# Nanobody mutations against a Chloroflexota four helix bundle protein

The surface this nanobody covers is a patch of helices and adjoining loops on a four helix bundle protein from unclassified Chloroflexota, with exposed nonpolar side chains among charged ones. All structures and outcomes here are computed, not measured.

Target sequence: MATAPRNIQERTFEFGVRVIRLVDRLPRTNAGNMIGQQLIRAGTSVGANMQEADAAESKKDFIHKTGIALKEAKESYYWLRLVDATLLPNDAEVKALMQEARELSLSLGAIKSRASKSRLVRRNSVSS

Starting nanobody: QVQLVESGGGLVQPRGSLRLSCAASGFISSFLLVSWYRQAPGKEREMVSTINISKGTTNYSDSVKGRFTISRDNAKNTVYLHMNSLKPEDTAVYYCNAFNYGTDPWGQGTQVTVSS

Numbering runs sequentially along each chain. Mutations are always in the binder, and each variant is compared with the parent sequence, the best design so far.

## Y101K and T103I

This pair is computed to be unfavorable. In CDR3, Y101 rests against target I8, F62 and I111 and hydrogen-bonds to Q9. Lysine keeps Q9 and F62 but loses both isoleucines, probably because a flexible chain covers them less well than a ring. Position 103 makes no lasting contact either way.

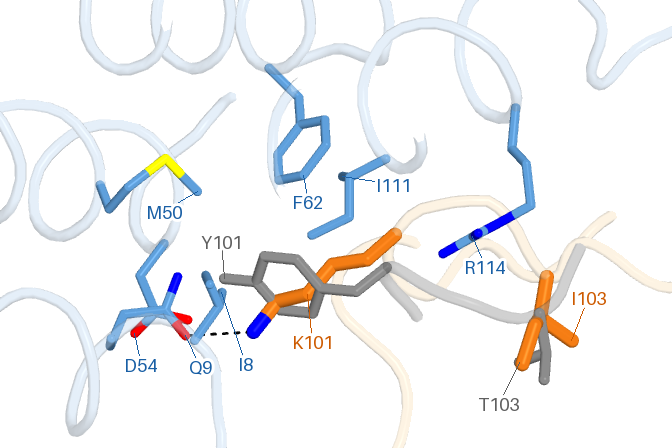
Y101K and T103I with target I8, Q9, F62 and I111, showing old side chains in gray, new ones in orange and target residues in blue. In every panel, a dashed line is a polar contact in that particular model; the text follows the consensus of the predictions, so the two can differ.

## G102E

G102E is predicted to boost binding and enters the parent sequence. The CDR3 glycine only grazes target R114, and glutamate grazes P5 and R114. An acid may suit the nearby positive charge, but no salt bridge appears, and these faint contacts leave the gain unexplained.

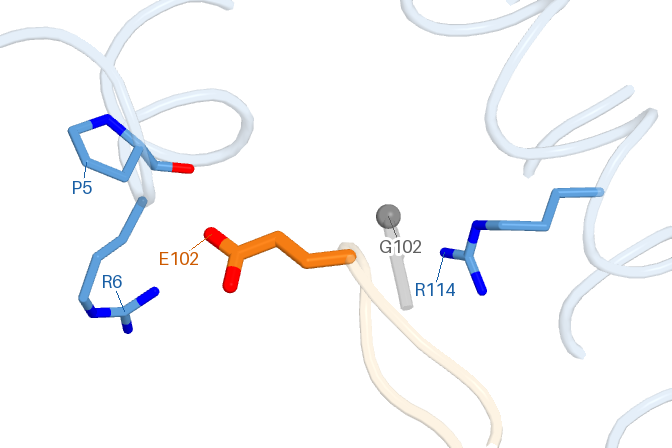
G102E with target P5, R6 and R114.

## L32S and Y101G

Together these are predicted to be very damaging. L32 in CDR1 lies against target D54 and F62, which serine scarcely reaches. Glycine gives up the tyrosine's hydrogen bonds and close nonpolar contacts, and the binder shifts. Stripping two side chains from around F62 plausibly explains the loss.

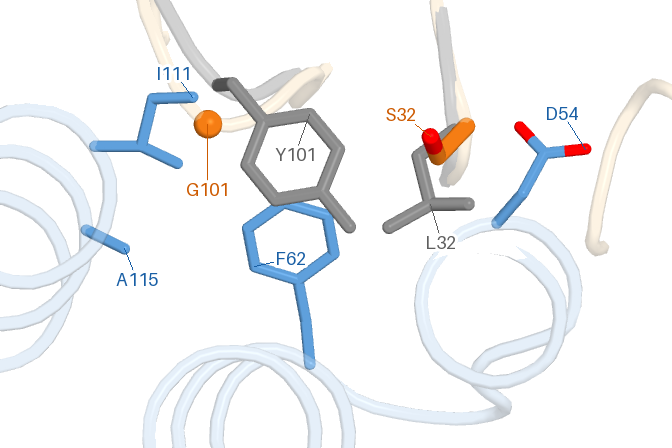
L32S and Y101G with target D54, F62 and I111, the old binder overlaid on the new pose.

## N52A and N100W

The combination is expected to hurt badly. In the parent sequence, N52 in CDR2 hydrogen-bonds to the target backbone at D54 and A56, while the backbone of N100 in CDR3 bonds to target R114. Alanine cannot make side-chain hydrogen bonds and tryptophan adds bulk, but the variant cannot be placed reliably, so the cause is uncertain.

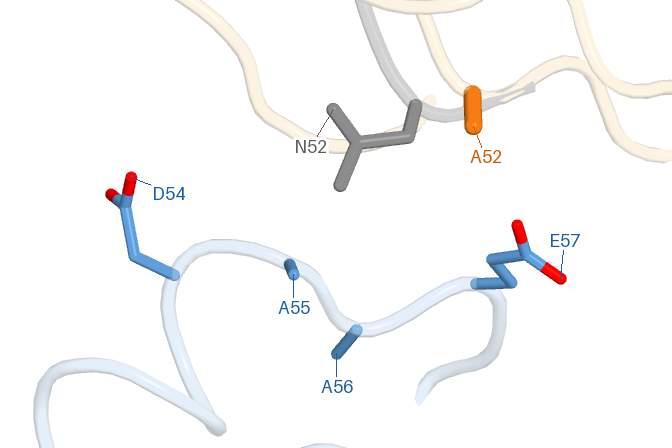
N52A with target D54, A55, A56 and E57.

## L33S and N59L

These mutations are computed to be strongly unfavorable. L33 in CDR1 and N59 in CDR2 sit against target loop residues S58 and E57, respectively. Serine shortens one contact and leucine puts a nonpolar group by an acid, though without a dependable model of the complex, either explanation is tentative.

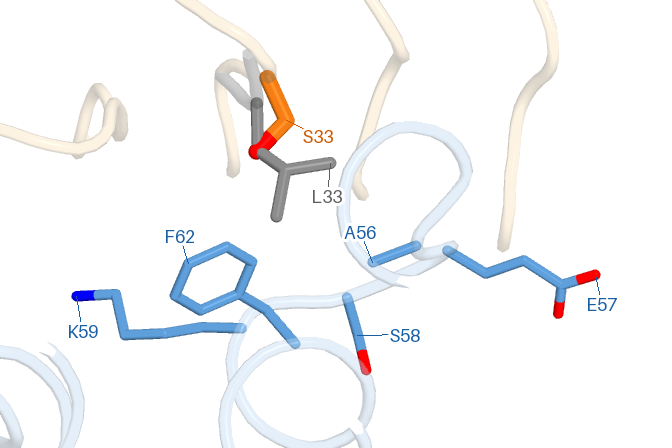
L33S, overlaid on the earlier pose, with target E57, S58 and K59.

## L33F and N52D

This variant is predicted to diminish binding sharply, and its placement is uncertain. Phenylalanine may crowd the space by target S58. Aspartate lacks the amide donor that N52 can offer the target backbone, and brings negative charge toward an acidic stretch.

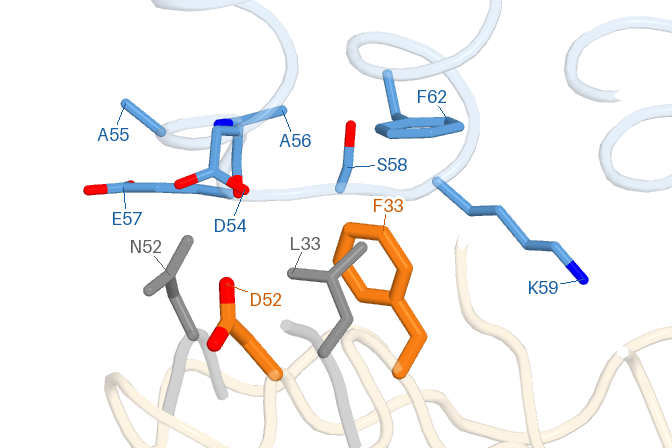
L33F and N52D with target D54, A56, E57 and S58.

## L32I and L33I

The double isoleucine variant is expected to hurt. I32 keeps target D54 and F62, I33 adds E57 to S58, and binder T50 gains a hydrogen bond to the E57 backbone. The contacts do not account for the decline.

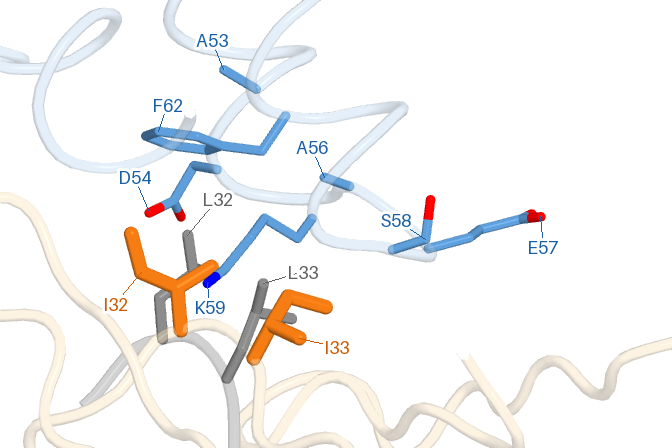
L32I and L33I with target D54, E57, S58 and F62.

## L32I and F99L

This pairing is predicted to be advantageous, and both mutations are carried forward. I32 again meets target D54 and F62, while L99 in CDR3 keeps the phenylalanine's partners, K59, F62 and A115. Binder L33 now reaches target A56, and Y101 bonds to the target's M50 backbone. A smaller residue at 99 may let its neighbors settle closer, though neither mutation is tested alone.

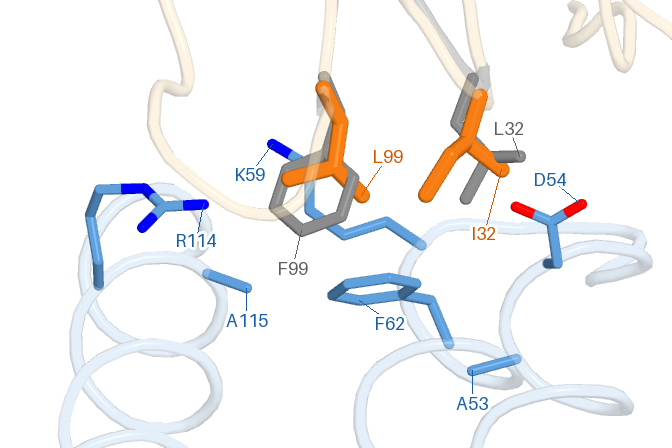
L32I and F99L with target D54, K59, F62 and A115.

## N52V and N97D

A large loss of binding is predicted. Valine leans on target E57 in place of the backbone hydrogen bonds. In CDR3, N97 trades its hydrogen bond to target K59 for aspartate salt bridges to K59 and R119. The binder shifts, with I32 leaving target D54 and Y101 leaving I111, so the new charge pairs apparently do not make up for the displacement.

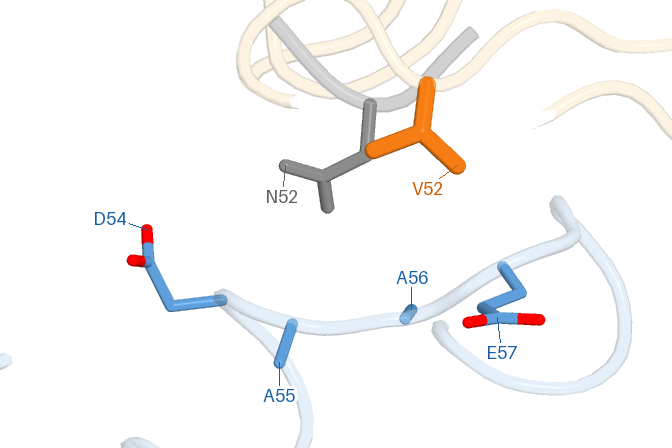
N52V with target D54, A56 and E57.

## N59Y

N59Y is computed to be unfavorable. Asparagine only brushes target E57 and S58, whereas tyrosine settles against E57. The binder framework gains contacts with target R119 and L120, but Y101 loses its bond to the M50 backbone. Extra bulk at this edge may disturb the fit elsewhere.

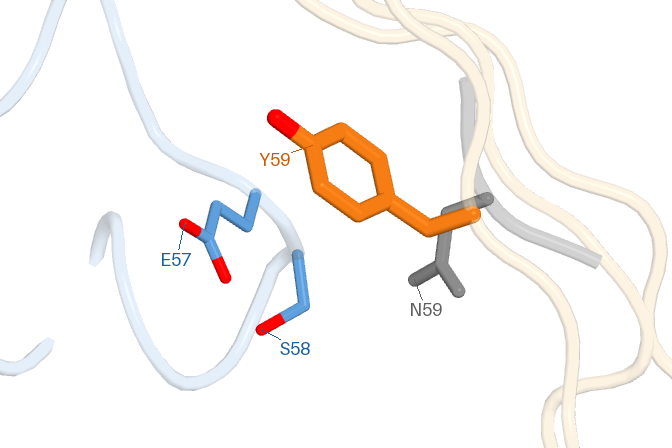
N59Y with target E57 and S58.

## Y101A

Alanine here is predicted to diminish binding. Y101 contacts target I8, Q9, M50, F62 and I111, with hydrogen bonds to Q9, D54 and the backbone at M50 and D54. A101 retains only I111 and its own backbone bond to R114. This single mutation isolates the tyrosine's value, which likely comes from both ring and hydroxyl.

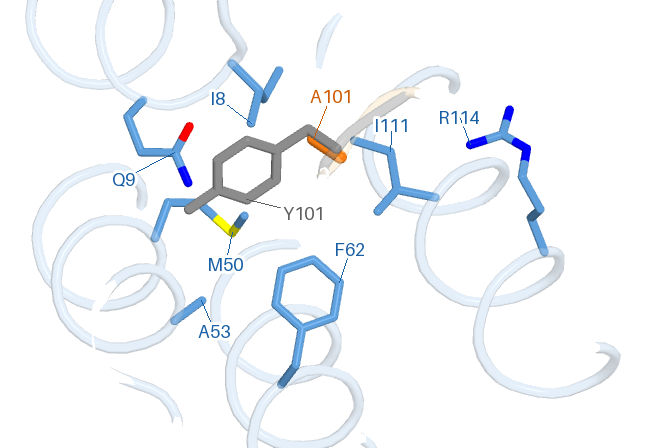
Y101A with target I8, Q9, M50, F62 and I111.

## N52R and N97D

The two are expected to hurt severely. Arginine keeps the bond to the target's D54 backbone and touches A55, but loses the A56 bond. D97 forms a salt bridge with target K59, while I32 loses target D54 and L33 loses A56. The long arginine may fit this loop poorly, although D97 could also be responsible.

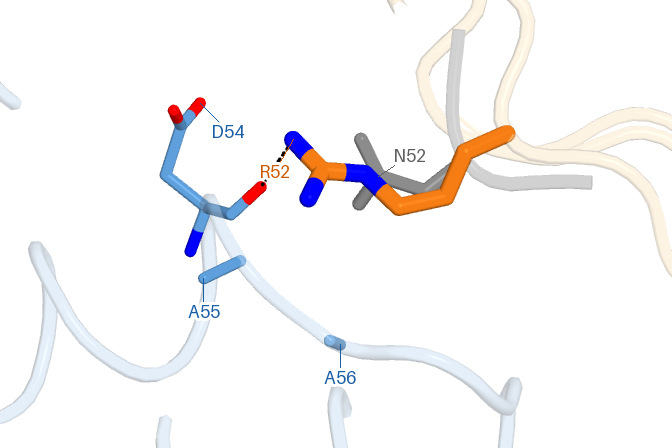
N52R with target D54, A55 and A56.

## N59D and E102K

This variant is predicted to be highly damaging, and no trustworthy arrangement of the complex emerges. Aspartate would sit near target E57, and lysine near target R114, to which the E102 backbone bonds. Repulsion between like charges is plausible at both sites.

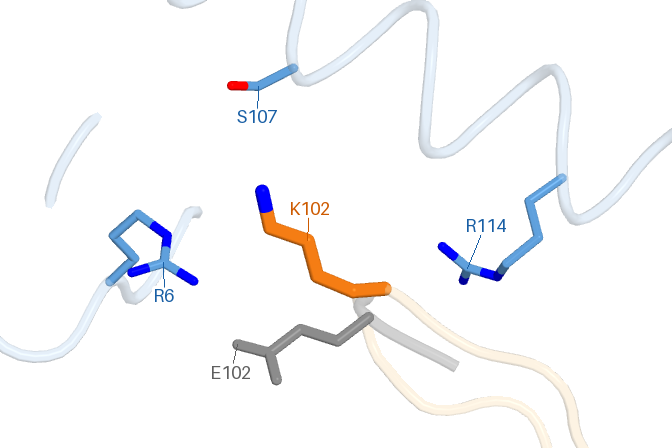
E102K, overlaid on the earlier pose, with target R6 and R114.

## I32S and N97T

The pair is computed to be very unfavorable. Serine gains a hydrogen bond to target D54 but abandons F62, and threonine hardly reaches target K59. Binder D104 loses its K59 salt bridge and pairs with target R114, while Y101 loses its D54 bond. New polar contacts seem a poor trade for covering F62 and holding K59.

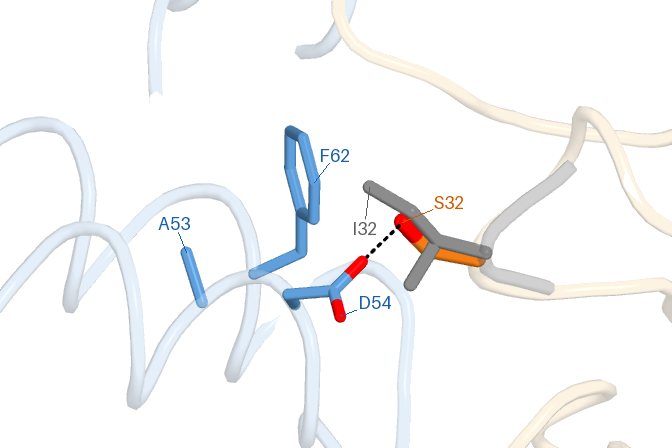
I32S with target A53, D54 and F62.

## T50A and D104N

These mutations are expected to help, and both join the parent sequence. Position 50 in CDR2 only skims target E57 and S58, before and after. In CDR3, N104 replaces the salt bridge to target K59 with a hydrogen bond and adds bonds to the backbone of R114, A115 and K117. Binder L33 also gains target E57, and W106 gains R119, though Y101 loses its M50 backbone bond. An amide can donate to carbonyls at a helix end, which may explain the gain, but T50A could contribute.

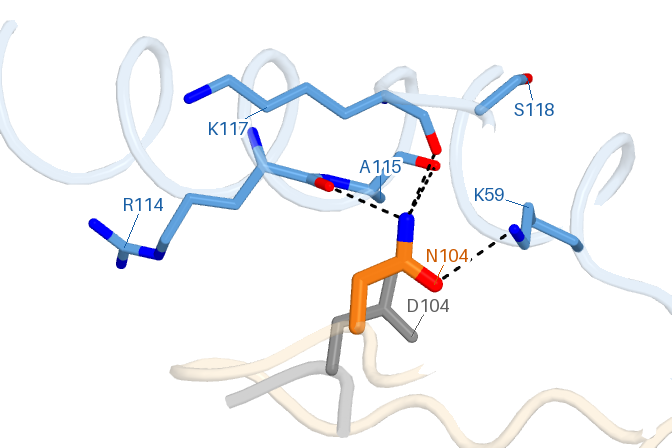
D104N with target K59, R114, A115 and K117.

## Y101W

Tryptophan is predicted to diminish binding greatly. It is larger than tyrosine and lacks the hydroxyl, so it may neither fit among target I8, M50, F62 and I111 nor reproduce the bonds to Q9 and D54. The complex is too uncertain to confirm this.

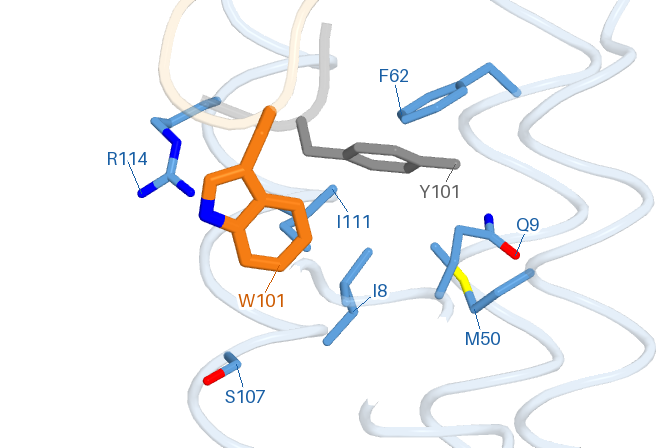
Y101W, overlaid on the earlier pose, with target I8, Q9, M50, F62 and I111.

## T103V

T103V is predicted to be tolerated, with essentially no change, and is not kept. Neither side chain makes persistent contact with the target, consistent with the neutral result.

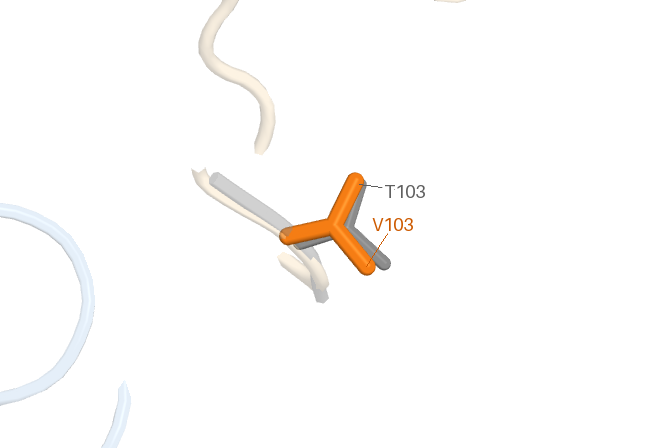
T103V, with no target residue close enough to draw.

## The final design

The best design carries L32I, T50A, F99L, G102E and D104N. It is predicted to bind far better than the starting nanobody, with a confidently modelled interface.

Final sequence: QVQLVESGGGLVQPRGSLRLSCAASGFISSFILVSWYRQAPGKEREMVSAINISKGTTNYSDSVKGRFTISRDNAKNTVYLHMNSLKPEDTAVYYCNALNYETNPWGQGTQVTVSS

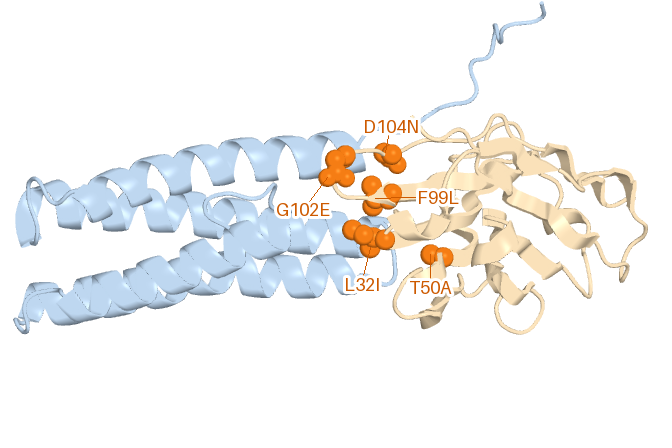
The final complex, with the target pale blue, the binder pale orange and side chains that differ from the start as orange spheres.

## What this target wants

The predictions favor nonpolar cover around target F62, supplied by binder I32, L99 and Y101. Tyrosine at 101 has the clearest support: it spans the nonpolar patch while bonding to target Q9 and D54, and both alanine and tryptophan fare worse. Binder L33 lines the target's A56 to S58 loop.

Around this core, the predictions favor neutral amides: N52 for the target backbone at D54 and A56, N97 for K59, and N104 for K59 and the backbone from R114 to K117. Evidence for these positions comes from paired mutations, so individual contributions remain inferred. Glutamate is preferred over glycine at 102, while 103 accepts threonine or valine.

The predictions argue against serine at 32, replacing L33 or N52, tyrosine at 59, and placing like charges near target E57 or R114. Added salt bridges or contacts are no guarantee of improvement, especially when the existing fit is disturbed.